User: The target is a bacterial DUF4160 domain-containing protein: MPRIKGIPGPYRFFFTSFDCIEPPHVHVERENKTCKFWLEPLGLARSHGFSARELNAIRRIIQTHRAIILEVWHEHCG

The starting antibody Fv is: VH: QVQLQESGPGLVKPSETLSLTCTVSGSPSKWASHHWVRQPPGKGLEGLGVINYSGKAYYNSALMSRVTISKDNSKSQVSLKMSSLTAADTAVYYCARNEPPEAKNVWGQGTTVTVSS VL: DIQMTQSPSSLSASLGDRVTISCSASQGIRDDLNWYQQKPDGTVKLLIYYASELLSGVPSRFSGSGSGTDYTLTISSLQPEDIATYYCQQLHSSPVTFGGGTKLEIK

Structure prediction before any mutation:
């Protein structure tokens, strides 16, 4: 799976093989916890295992790196 | 509420090109993807391809040399063209629309296409 | 291409029965799986998305489960309006593919 590099911290940011039939979003994982955030506008789509505090931290990280995440999305999906 | 309607010829001759249009009524969606799916008589659903929100199309690998999917956002239309028709292409043809984030899904009623000499 | 194998191909059950339909993918699909209902008149509706998420307005007797390659649609108590053909669909990788369908009939 393509991972998005250059985002510091304990979370993995990545795309799945066929995300391109949906609006821009990013998958986030840490250990056995996962979530999905829409990028335009930013919003939580799904979560498994993350606390509200963790989701708020993830949201802030995504806000900080939104431009690069969207750039990688558009390079991947067109 | 969003509605889809397929339109096009019901009878087409072998070797010709099928042209179908899916007209989307309701508010335009920036993020919708549209699928073309067919069902030969007595058989299951077969995906032909999907066009995403940006206009990029992804095709059934067995059919990709003969199928083109495009859209015209100004007319709220999604189109299917399939060349080199044979009797095996006789089917009901559906368009379907997915609207994230809520996974809203709508199918047209389908249009019957018969390929016969 | 990811092959979707659906079983059984047809099924007869009595009203009130618990019905289970299986869908197996040729590789892991990370829950990117939809379940559709096609009524005898040809009308197609989405029931379940993301393997287990029930679409708003779908009766709660429908549920989806599974992970990886193996997924299941369950009808907890079969009703007369559930006479239909059911299809799974993977959306994990291009091309999107359907299972072969399961025709459900009432005894």
């Amino acid at each position: 799976m393509p991972r998005i590099k250059g985002i510091p911290g304990p979370y993995r940011f990545f795309f799945t093989s066929f995300d391109c039939i949906e609006p821009p979003h990013v998958h986030v994982e840490r250990e056995n916890k996962t979530c999905k955030f829409w990028l335009e506008p930013l919003g939580l789509a799904r979560s498994h295992g993350f606390s509200a505090r963790e989701l708020n931290a993830i949201r802030r990280i995504i806000q900080t790196h939104r431009a690069i995440i969207l750039e990688v999305w558009h390079e991947h999906c067109g | 509420q969003v509605q889809l309607q397929e339109s096009g010829p019901g009878l087409v001759k072998p070797s010709e090109t099928l042209s179908l249009t899916c007209t989307v009524s309701g508010s335009p969606s920036k993020w919708a993807s549209h699928h073309w799916v067919r069902q030969p008589p007595g058989k299951g659903l077969e995906g032909l391809g999907v066009i995403n929100y940006s206009g990029k199309a992804y095709y059934n690998s067995a059919l990709m040399s003969r199928v083109t999917i495009s859209k015209d956002n100004s007319k709220s239309q999604v189109s299917l063209k399939m060349s080199s028709l044979t009797a095996a292409d006789t089917a009901v043809y559906y368009c379907a629309r997915n609207e994230p984030p809520e996974a809203k899904n709508v199918w047209g009623q389908g249009t019957t296409v018969t390929v016969s000499s | 291409d990811i092959q979707m194998t659906q079983s059984p191909s047809s099924l007869s059950a009595s009203l009130g029965d618990r019905v289970t339909i299986s869908c197996s993918a040729s590789q892991g699909i990370r829950d990117d799986l939809n379940w559709y209902q096609q009524k005898p008149d040809g009308t197609v509706k989405l029931l379940i998305y993301y393997a287990s998420e029930l679409l708003s307005g779908v009766p709660s007797r429908f549920s989806g489960s599974g992970s990886g390659t193996d997924y299941t649609l369950t009808i907890s108590s079969l009703q007369p309006e559930d006479i239909a053909t059911y299809y799974c669909q993977q959306l994990h990788s291009s091309p999107v593919t359907f299972g072969g369908g399961t025709k459900l009939e009432i005894k």

Advisor: All structures and binding effects here are computed estimates, untested by experiment.

User: Numbering each chain sequentially, the first mutant takes heavy proline 101 to valine, and light glutamate 53 to aspartate, serine 93 to phenylalanine and serine 94 to methionine. The originals respectively touch target Trp38, salt-bridge Arg46, graze Ser17 and Phe18, and pack against Phe18. True or false: predicted binding weakens.

Advisor: False; it barely shifts, so the starting design stays. Light Met94 reaches target Ile21 and heavy Val101 adds Pro23, but lost heavy-chain packing on Phe18 and Pro24 may offset that.

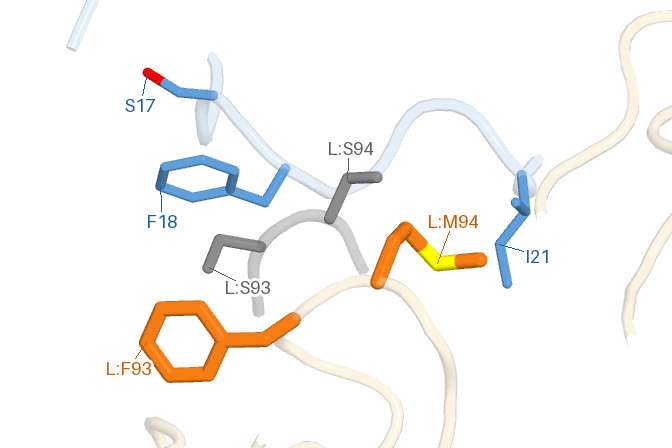
Light serine 94 to methionine and serine 93 to phenylalanine near target Phe18 and Ile21, with old side chains gray, new orange and target blue. The close-ups each come from a single predicted structure, whose polar contacts are dashed; only those that persist from model to model count as bonds in the text.

User: Does heavy proline 101 to arginine alone, in CDR-H3 against target Trp38, impair predicted binding?

Advisor: No, it improves, making this the working design. Arginine keeps target Trp38, adds Pro23 and Pro41, and hydrogen-bonds to the Glu40 and Pro41 backbone. Its length and polar tip probably suit that loop.

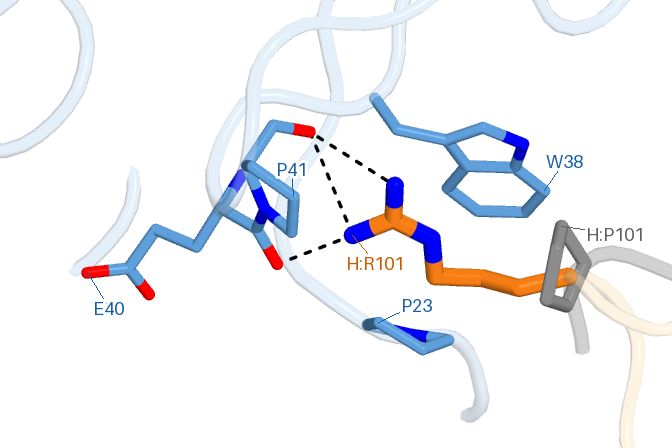
Heavy proline 101 to arginine beside target Trp38, Glu40 and Pro41.

User: Next come heavy asparagine 52 to serine, serine 54 to arginine and alanine 103 to lysine, with light tyrosine 49 to aspartate. Only heavy Asn52 has steady contacts, with target Ile21 and the Cys20 backbone. Is stronger binding predicted?

Advisor: Yes, and all four carry forward. In CDR-H2, heavy Ser52 keeps target Ile21, while heavy Arg54 takes over the Cys20 hydrogen bond and adds one to the Cys77 backbone. That reach may help, though no replacement is isolated. The other two make no steady contact.

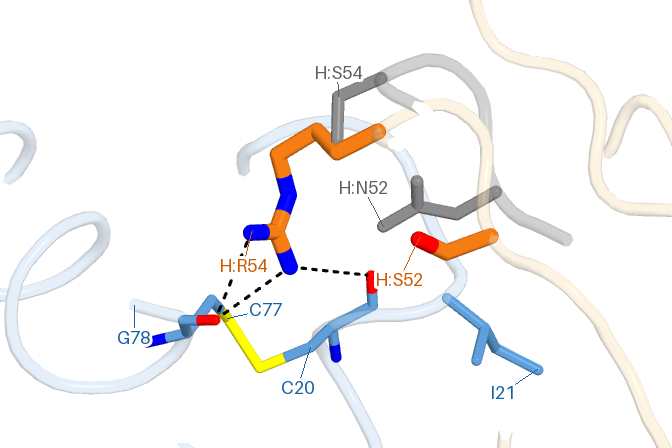
Heavy serine 54 to arginine and asparagine 52 to serine near target Cys20, Ile21 and Cys77.

User: Heavy Val50, in CDR-H2, only brushes target Phe18 and Ile21. True or false: valine 50 to isoleucine weakens modelled binding.

Advisor: False; it hardly moves, and valine stays. Isoleucine packs against both, apparently to little benefit.

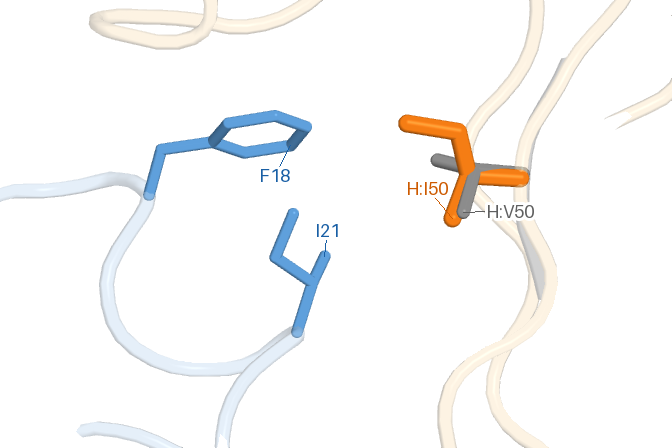
Heavy valine 50 to isoleucine beside target Phe18 and Ile21.

User: Heavy Arg54 bonds to target Cys20 and Cys77, and light Tyr50 leans on Arg46. Does heavy arginine 54 to lysine with light tyrosine 50 to asparagine impair predicted binding?

Advisor: No, it is left intact, and neither is adopted. Lysine bonds to the target's Gly78 backbone instead, while asparagine hydrogen-bonds to Arg46, plausibly an even trade.

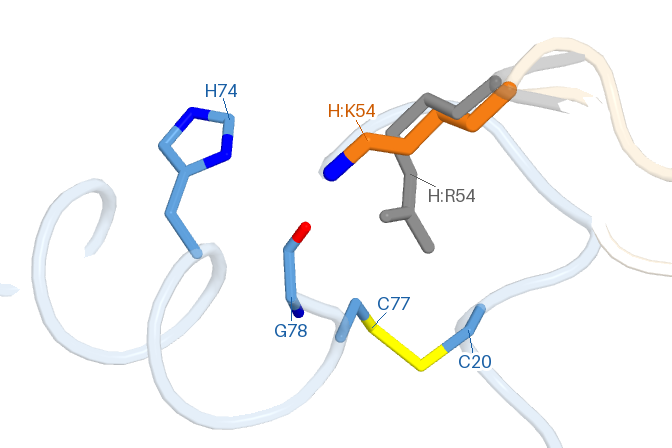
Heavy arginine 54 to lysine near target Cys20, Cys77 and Gly78.

User: Consider heavy serine 52 to tryptophan, tyrosine 53 to isoleucine and proline 100 to leucine, with light tyrosine 50 to tryptophan. The originals touch, respectively, target Ile21; Glu22; Glu22, Pro23 and Trp38; and Arg46. Does predicted binding beat the working design?

Advisor: No, it weakens sharply, and the mutant is dropped. No reliable binding arrangement emerges, so crowding by the larger side chains is only a guess.

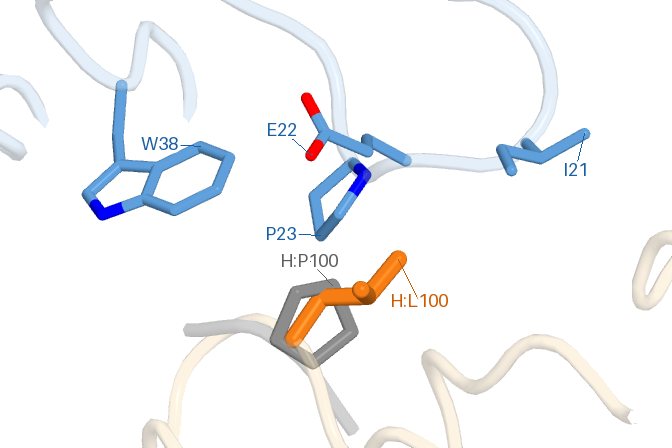
Heavy proline 100 to leucine, with target Glu22, Pro23 and Trp38.

User: True or false: heavy arginine 54 to tryptophan, replacing the backbone partner of target Cys20 and Cys77, weakens predicted binding.

Advisor: False; it is about level, and arginine remains. Tryptophan lies against target Cys77 and Gly78, suggesting packing can substitute for those hydrogen bonds.

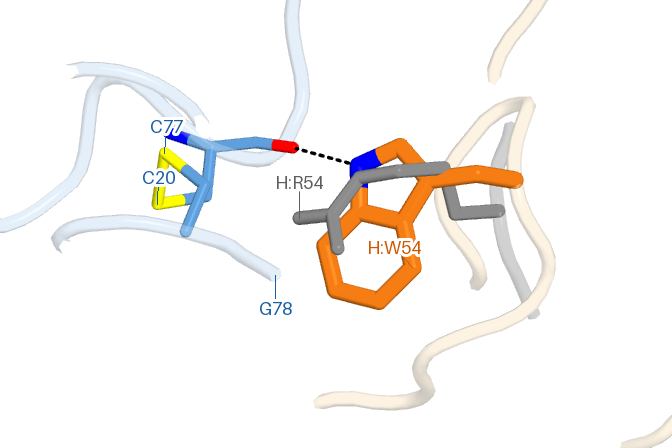
Heavy arginine 54 to tryptophan near target Cys77 and Gly78.

User: Does heavy valine 50 to proline, at the fringe of target Phe18 and Ile21, impair computed binding?

Advisor: No, it holds, and the working design stands. Proline packs against target Phe18; small nonpolar residues seem interchangeable here.

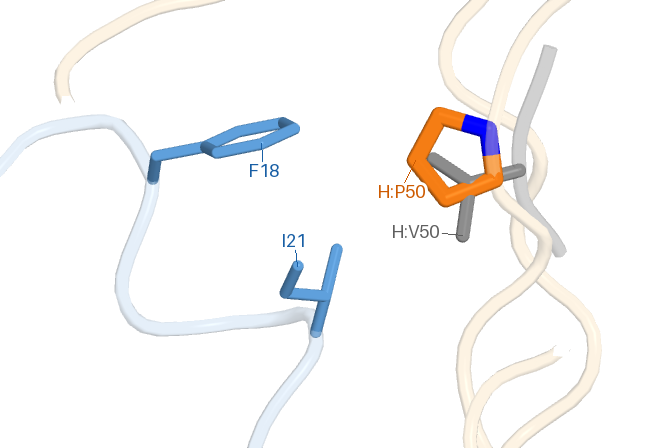
Heavy valine 50 to proline beside target Phe18 and Ile21.

User: Now take heavy arginine 101 to phenylalanine, and light glutamate 53 to glutamine, leucine 91 to lysine and histidine 92 to arginine. The first holds the target's Trp38–Pro41 stretch, the second salt-bridges Arg46, and the CDR-L3 pair skim Phe18. Is stronger binding expected?

Advisor: No, it matches the working design, which stays. Heavy Phe101 loses the backbone bonds and light Gln53 the salt bridge. Light Arg92 may compensate by packing against target Phe14 and Thr16 and making backbone bonds with Thr16 and Phe18.

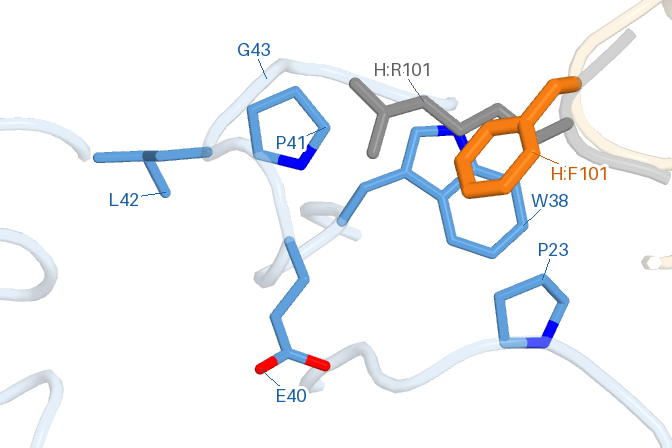
Heavy arginine 101 to phenylalanine near target Pro23, Trp38 and Glu40.

User: Another mutant takes heavy arginine 101 to proline, and light aspartate 49 to tyrosine, glutamate 53 to arginine and histidine 92 to tyrosine. Light Asp49, in the framework, has no steady partner; the others have the contacts just described. True or false: predicted binding weakens.

Advisor: True, greatly, so it is discarded. Heavy Pro101 meets target Ala45 rather than Trp38 and its loop. Light Arg53 loses the salt bridge and puts positive charge near target Arg46. Both probably hurt, despite light Tyr92 reaching Met1 and Thr16.

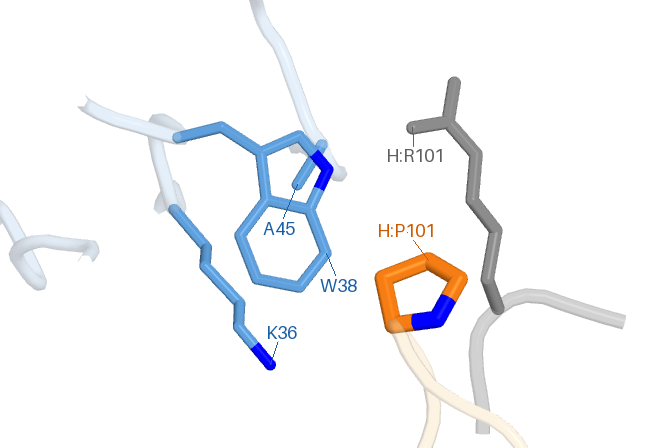
Heavy arginine 101 to proline near target Trp38 and Ala45, with the old binder overlaid on the new pose.

User: Heavy Pro100 rests on target Glu22, Pro23 and Trp38, and light His92 grazes Ser17 and Phe18. Do proline 100 to phenylalanine and histidine 92 to phenylalanine impair predicted binding?

Advisor: No, it is essentially unchanged, and neither is kept. Heavy Phe100 exchanges target Trp38 for Ile21, perhaps a fair swap, while light Phe92 remains peripheral.

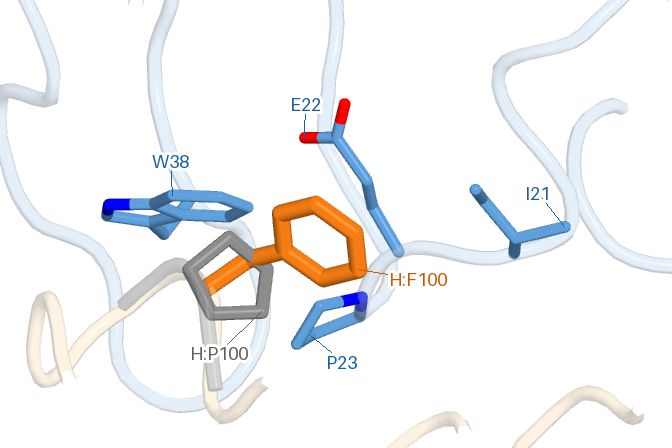
Heavy proline 100 to phenylalanine beside target Ile21, Glu22 and Trp38.

User: Take heavy valine 50 to phenylalanine and arginine 101 to asparagine, with light glutamate 53 to aspartate and serine 94 to arginine. The originals respectively brush target Phe18 and Ile21, hold Trp38–Pro41, salt-bridge Arg46 and touch Phe18. Does modelled binding strengthen?

Advisor: No, it falls steeply, and the working design stays. The complex cannot be placed with confidence. Bulk and charge beside the target's nonpolar Phe18 are suspects, but no contacts confirm that.

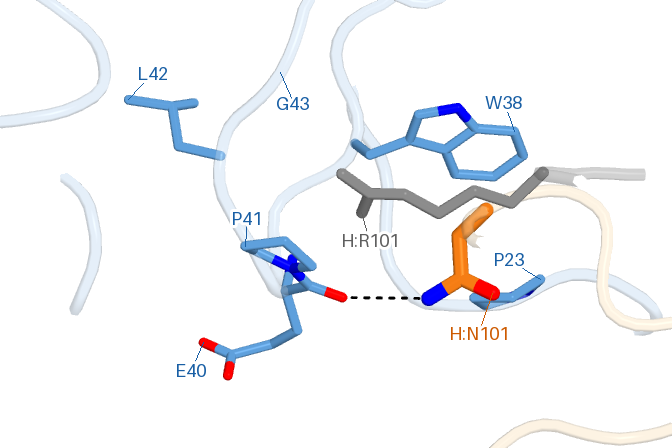
Heavy arginine 101 to asparagine, with target Trp38, Glu40 and Pro41.

User: Heavy Arg101 bonds to the target's Glu40–Pro41 backbone, and light Ser94 touches Phe18. True or false: arginine 101 to lysine with serine 94 to isoleucine weakens predicted binding.

Advisor: False, it becomes much stronger, and this is the new working design. Light Ile94 packs against target Ser17, Phe18 and Ile21, its backbone bonding to Ser17. Heavy Lys101 lies along target Pro23 and Trp38 and keeps the Glu40 bond, while heavy Pro100 gains a backbone bond to Arg46. Better nonpolar coverage is a likely contributor, but the replacements share the credit.

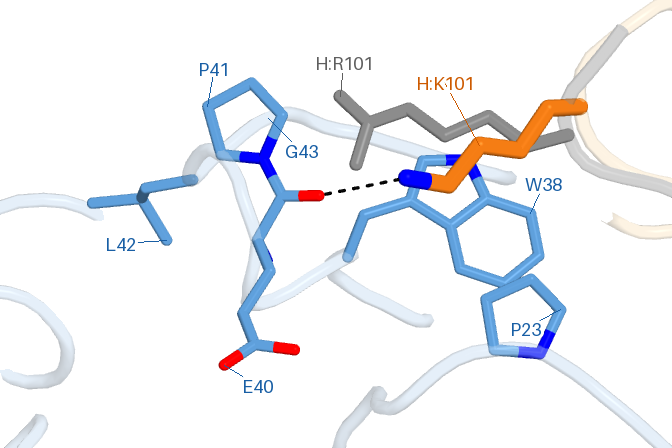
Heavy arginine 101 to lysine near target Pro23, Trp38 and Glu40.

User: Light Arg30, in CDR-L1, now salt-bridges target Glu29, and light Asp49 salt-bridges Arg46. Do arginine 30 to asparagine and aspartate 49 to asparagine impair predicted binding?

Advisor: No, it is preserved, though neither is retained. Both salt bridges become hydrogen bonds, which may suffice, and light Asp32 pairs with target Lys36.

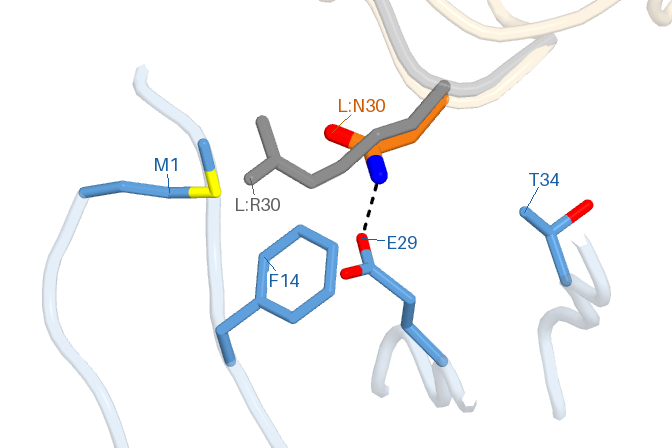
Light arginine 30 to asparagine beside target Phe14 and Glu29.

User: Next are heavy arginine 54 to tryptophan and proline 100 to leucine, with light aspartate 49 to leucine and serine 52 to leucine. The originals respectively engage target Cys20 and Trp73; Glu22, Trp38 and Arg46; Arg46; and, faintly, His48. Is stronger binding predicted?

Advisor: No, it weakens, and the mutant is set aside. Light Leu52 packs against target His48, but the other three lose most of their contacts. Since heavy Trp54 is tolerated alone in an earlier design, the losses around target Trp38 and Arg46 seem likelier causes.

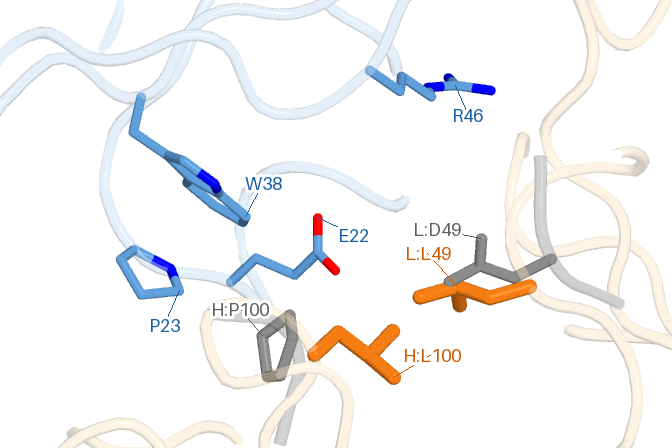
Heavy proline 100 to leucine and light aspartate 49 to leucine near target Trp38 and Arg46.

User: This mutant takes light aspartate 31 to tyrosine, leucine 91 to valine, histidine 92 to aspartate and serine 93 to alanine. Asp31 bonds to target Thr34 and His48, and His92 to Thr16 and Phe18; Leu91 touches Phe18 and Ser93 skims it. True or false: predicted binding weakens.

Advisor: True, so none is kept. Light Tyr31 loses the hydrogen bond to target Thr34, and light Asp92 the backbone pairing with Phe18. These losses, with fewer heavy-chain contacts to target Ile21 and Arg46, may explain it.

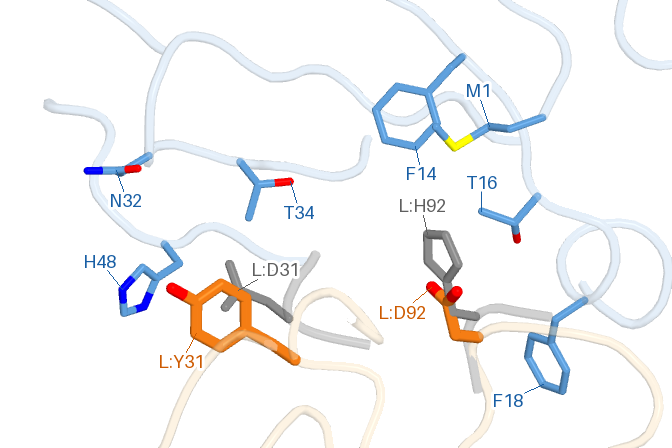
Light histidine 92 to aspartate and aspartate 31 to tyrosine near target Thr16, Phe18, Thr34 and His48.

User: Heavy Tyr53 covers target Ile21, Glu22 and Pro23, and heavy Pro100 meets Glu22, Trp38 and Arg46. Do tyrosine 53 to tryptophan and proline 100 to methionine impair predicted binding?

Advisor: Yes, severely, and both originals stay. Tryptophan bonds to the target's Glu22 backbone but leaves Ile21, and methionine loses the Arg46 bond. These modest changes explain the large drop only partly.

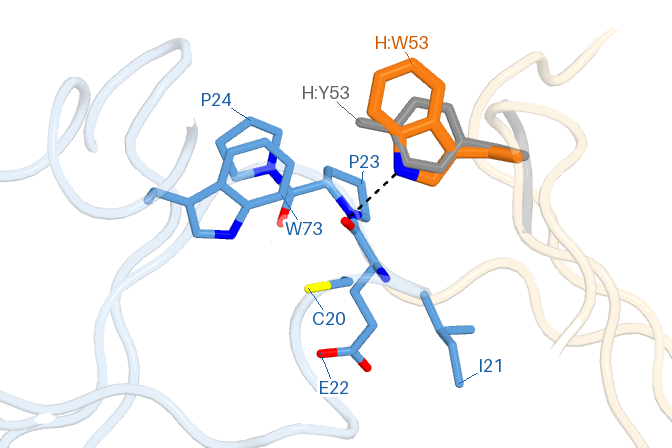
Heavy tyrosine 53 to tryptophan beside target Ile21, Glu22 and Pro23.

User: Heavy Lys101 bonds to target Glu40, and light Ile94 covers Ser17, Phe18 and Ile21. Do lysine 101 to methionine and isoleucine 94 to aspartate strengthen predicted binding?

Advisor: No, it is far weaker, and both are rejected. Methionine retains target Pro23 and Trp38 but loses the Glu40 bond. Aspartate keeps only Phe18, and its charge probably suits that nonpolar patch poorly.

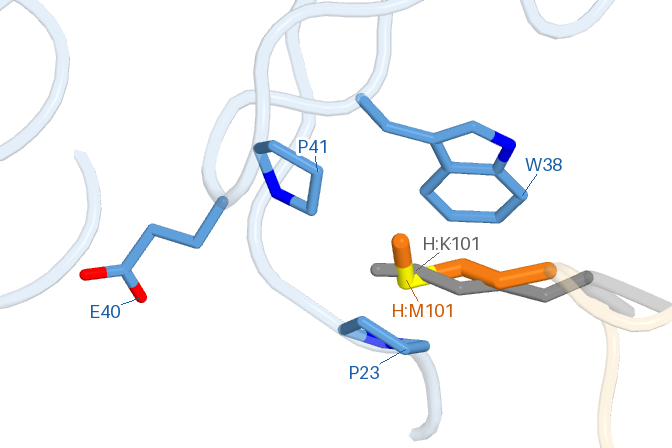
Heavy lysine 101 to methionine near target Pro23, Trp38 and Glu40.

User: Which design comes out best, and what does this target want?

Advisor: The working design, predicted to bind far better than the start, is: VH: QVQLQESGPGLVKPSETLSLTCTVSGSPSKWASHHWVRQPPGKGLEGLGVISYRGKAYYNSALMSRVTISKDNSKSQVSLKMSSLTAADTAVYYCARNEPKEKKNVWGQGTTVTVSS VL: DIQMTQSPSSLSASLGDRVTISCSASQGIRDDLNWYQQKPDGTVKLLIDYASELLSGVPSRFSGSGSGTDYTLTISSLQPEDIATYYCQQLHSIPVTFGGGTKLEIK

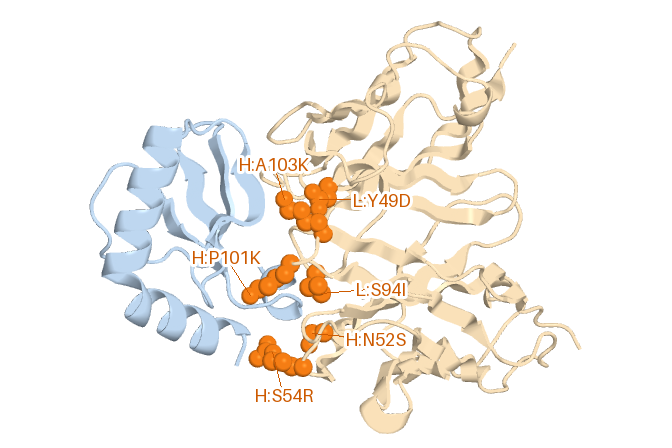
The final complex, target pale blue and binder pale orange, with changed side chains as orange spheres.

It carries heavy Ser52, Arg54, Lys101 and Lys103, and light Asp49 and Ile94.

The predictions favor nonpolar coverage of target Phe18 and Ile21, with isoleucine at light 94 supported by light Leu91 and Val96 and heavy Tyr53. At heavy 101 they favor a long, positive side chain that lies along target Trp38 and bonds to the Glu40 backbone, with proline beside it at heavy 100. Light 49 and 53 suit acidic or neutral polar partners for target Arg46, while light Asp31 and His92 supply hydrogen bonds. Heavy 54 tolerates several large residues, and heavy 50 small nonpolar ones.

On evidence from combined replacements, the predictions disfavor charge at light 94, positive charge at light 53, a bulky ring at heavy 50, and changing heavy Tyr53 and Pro100 together.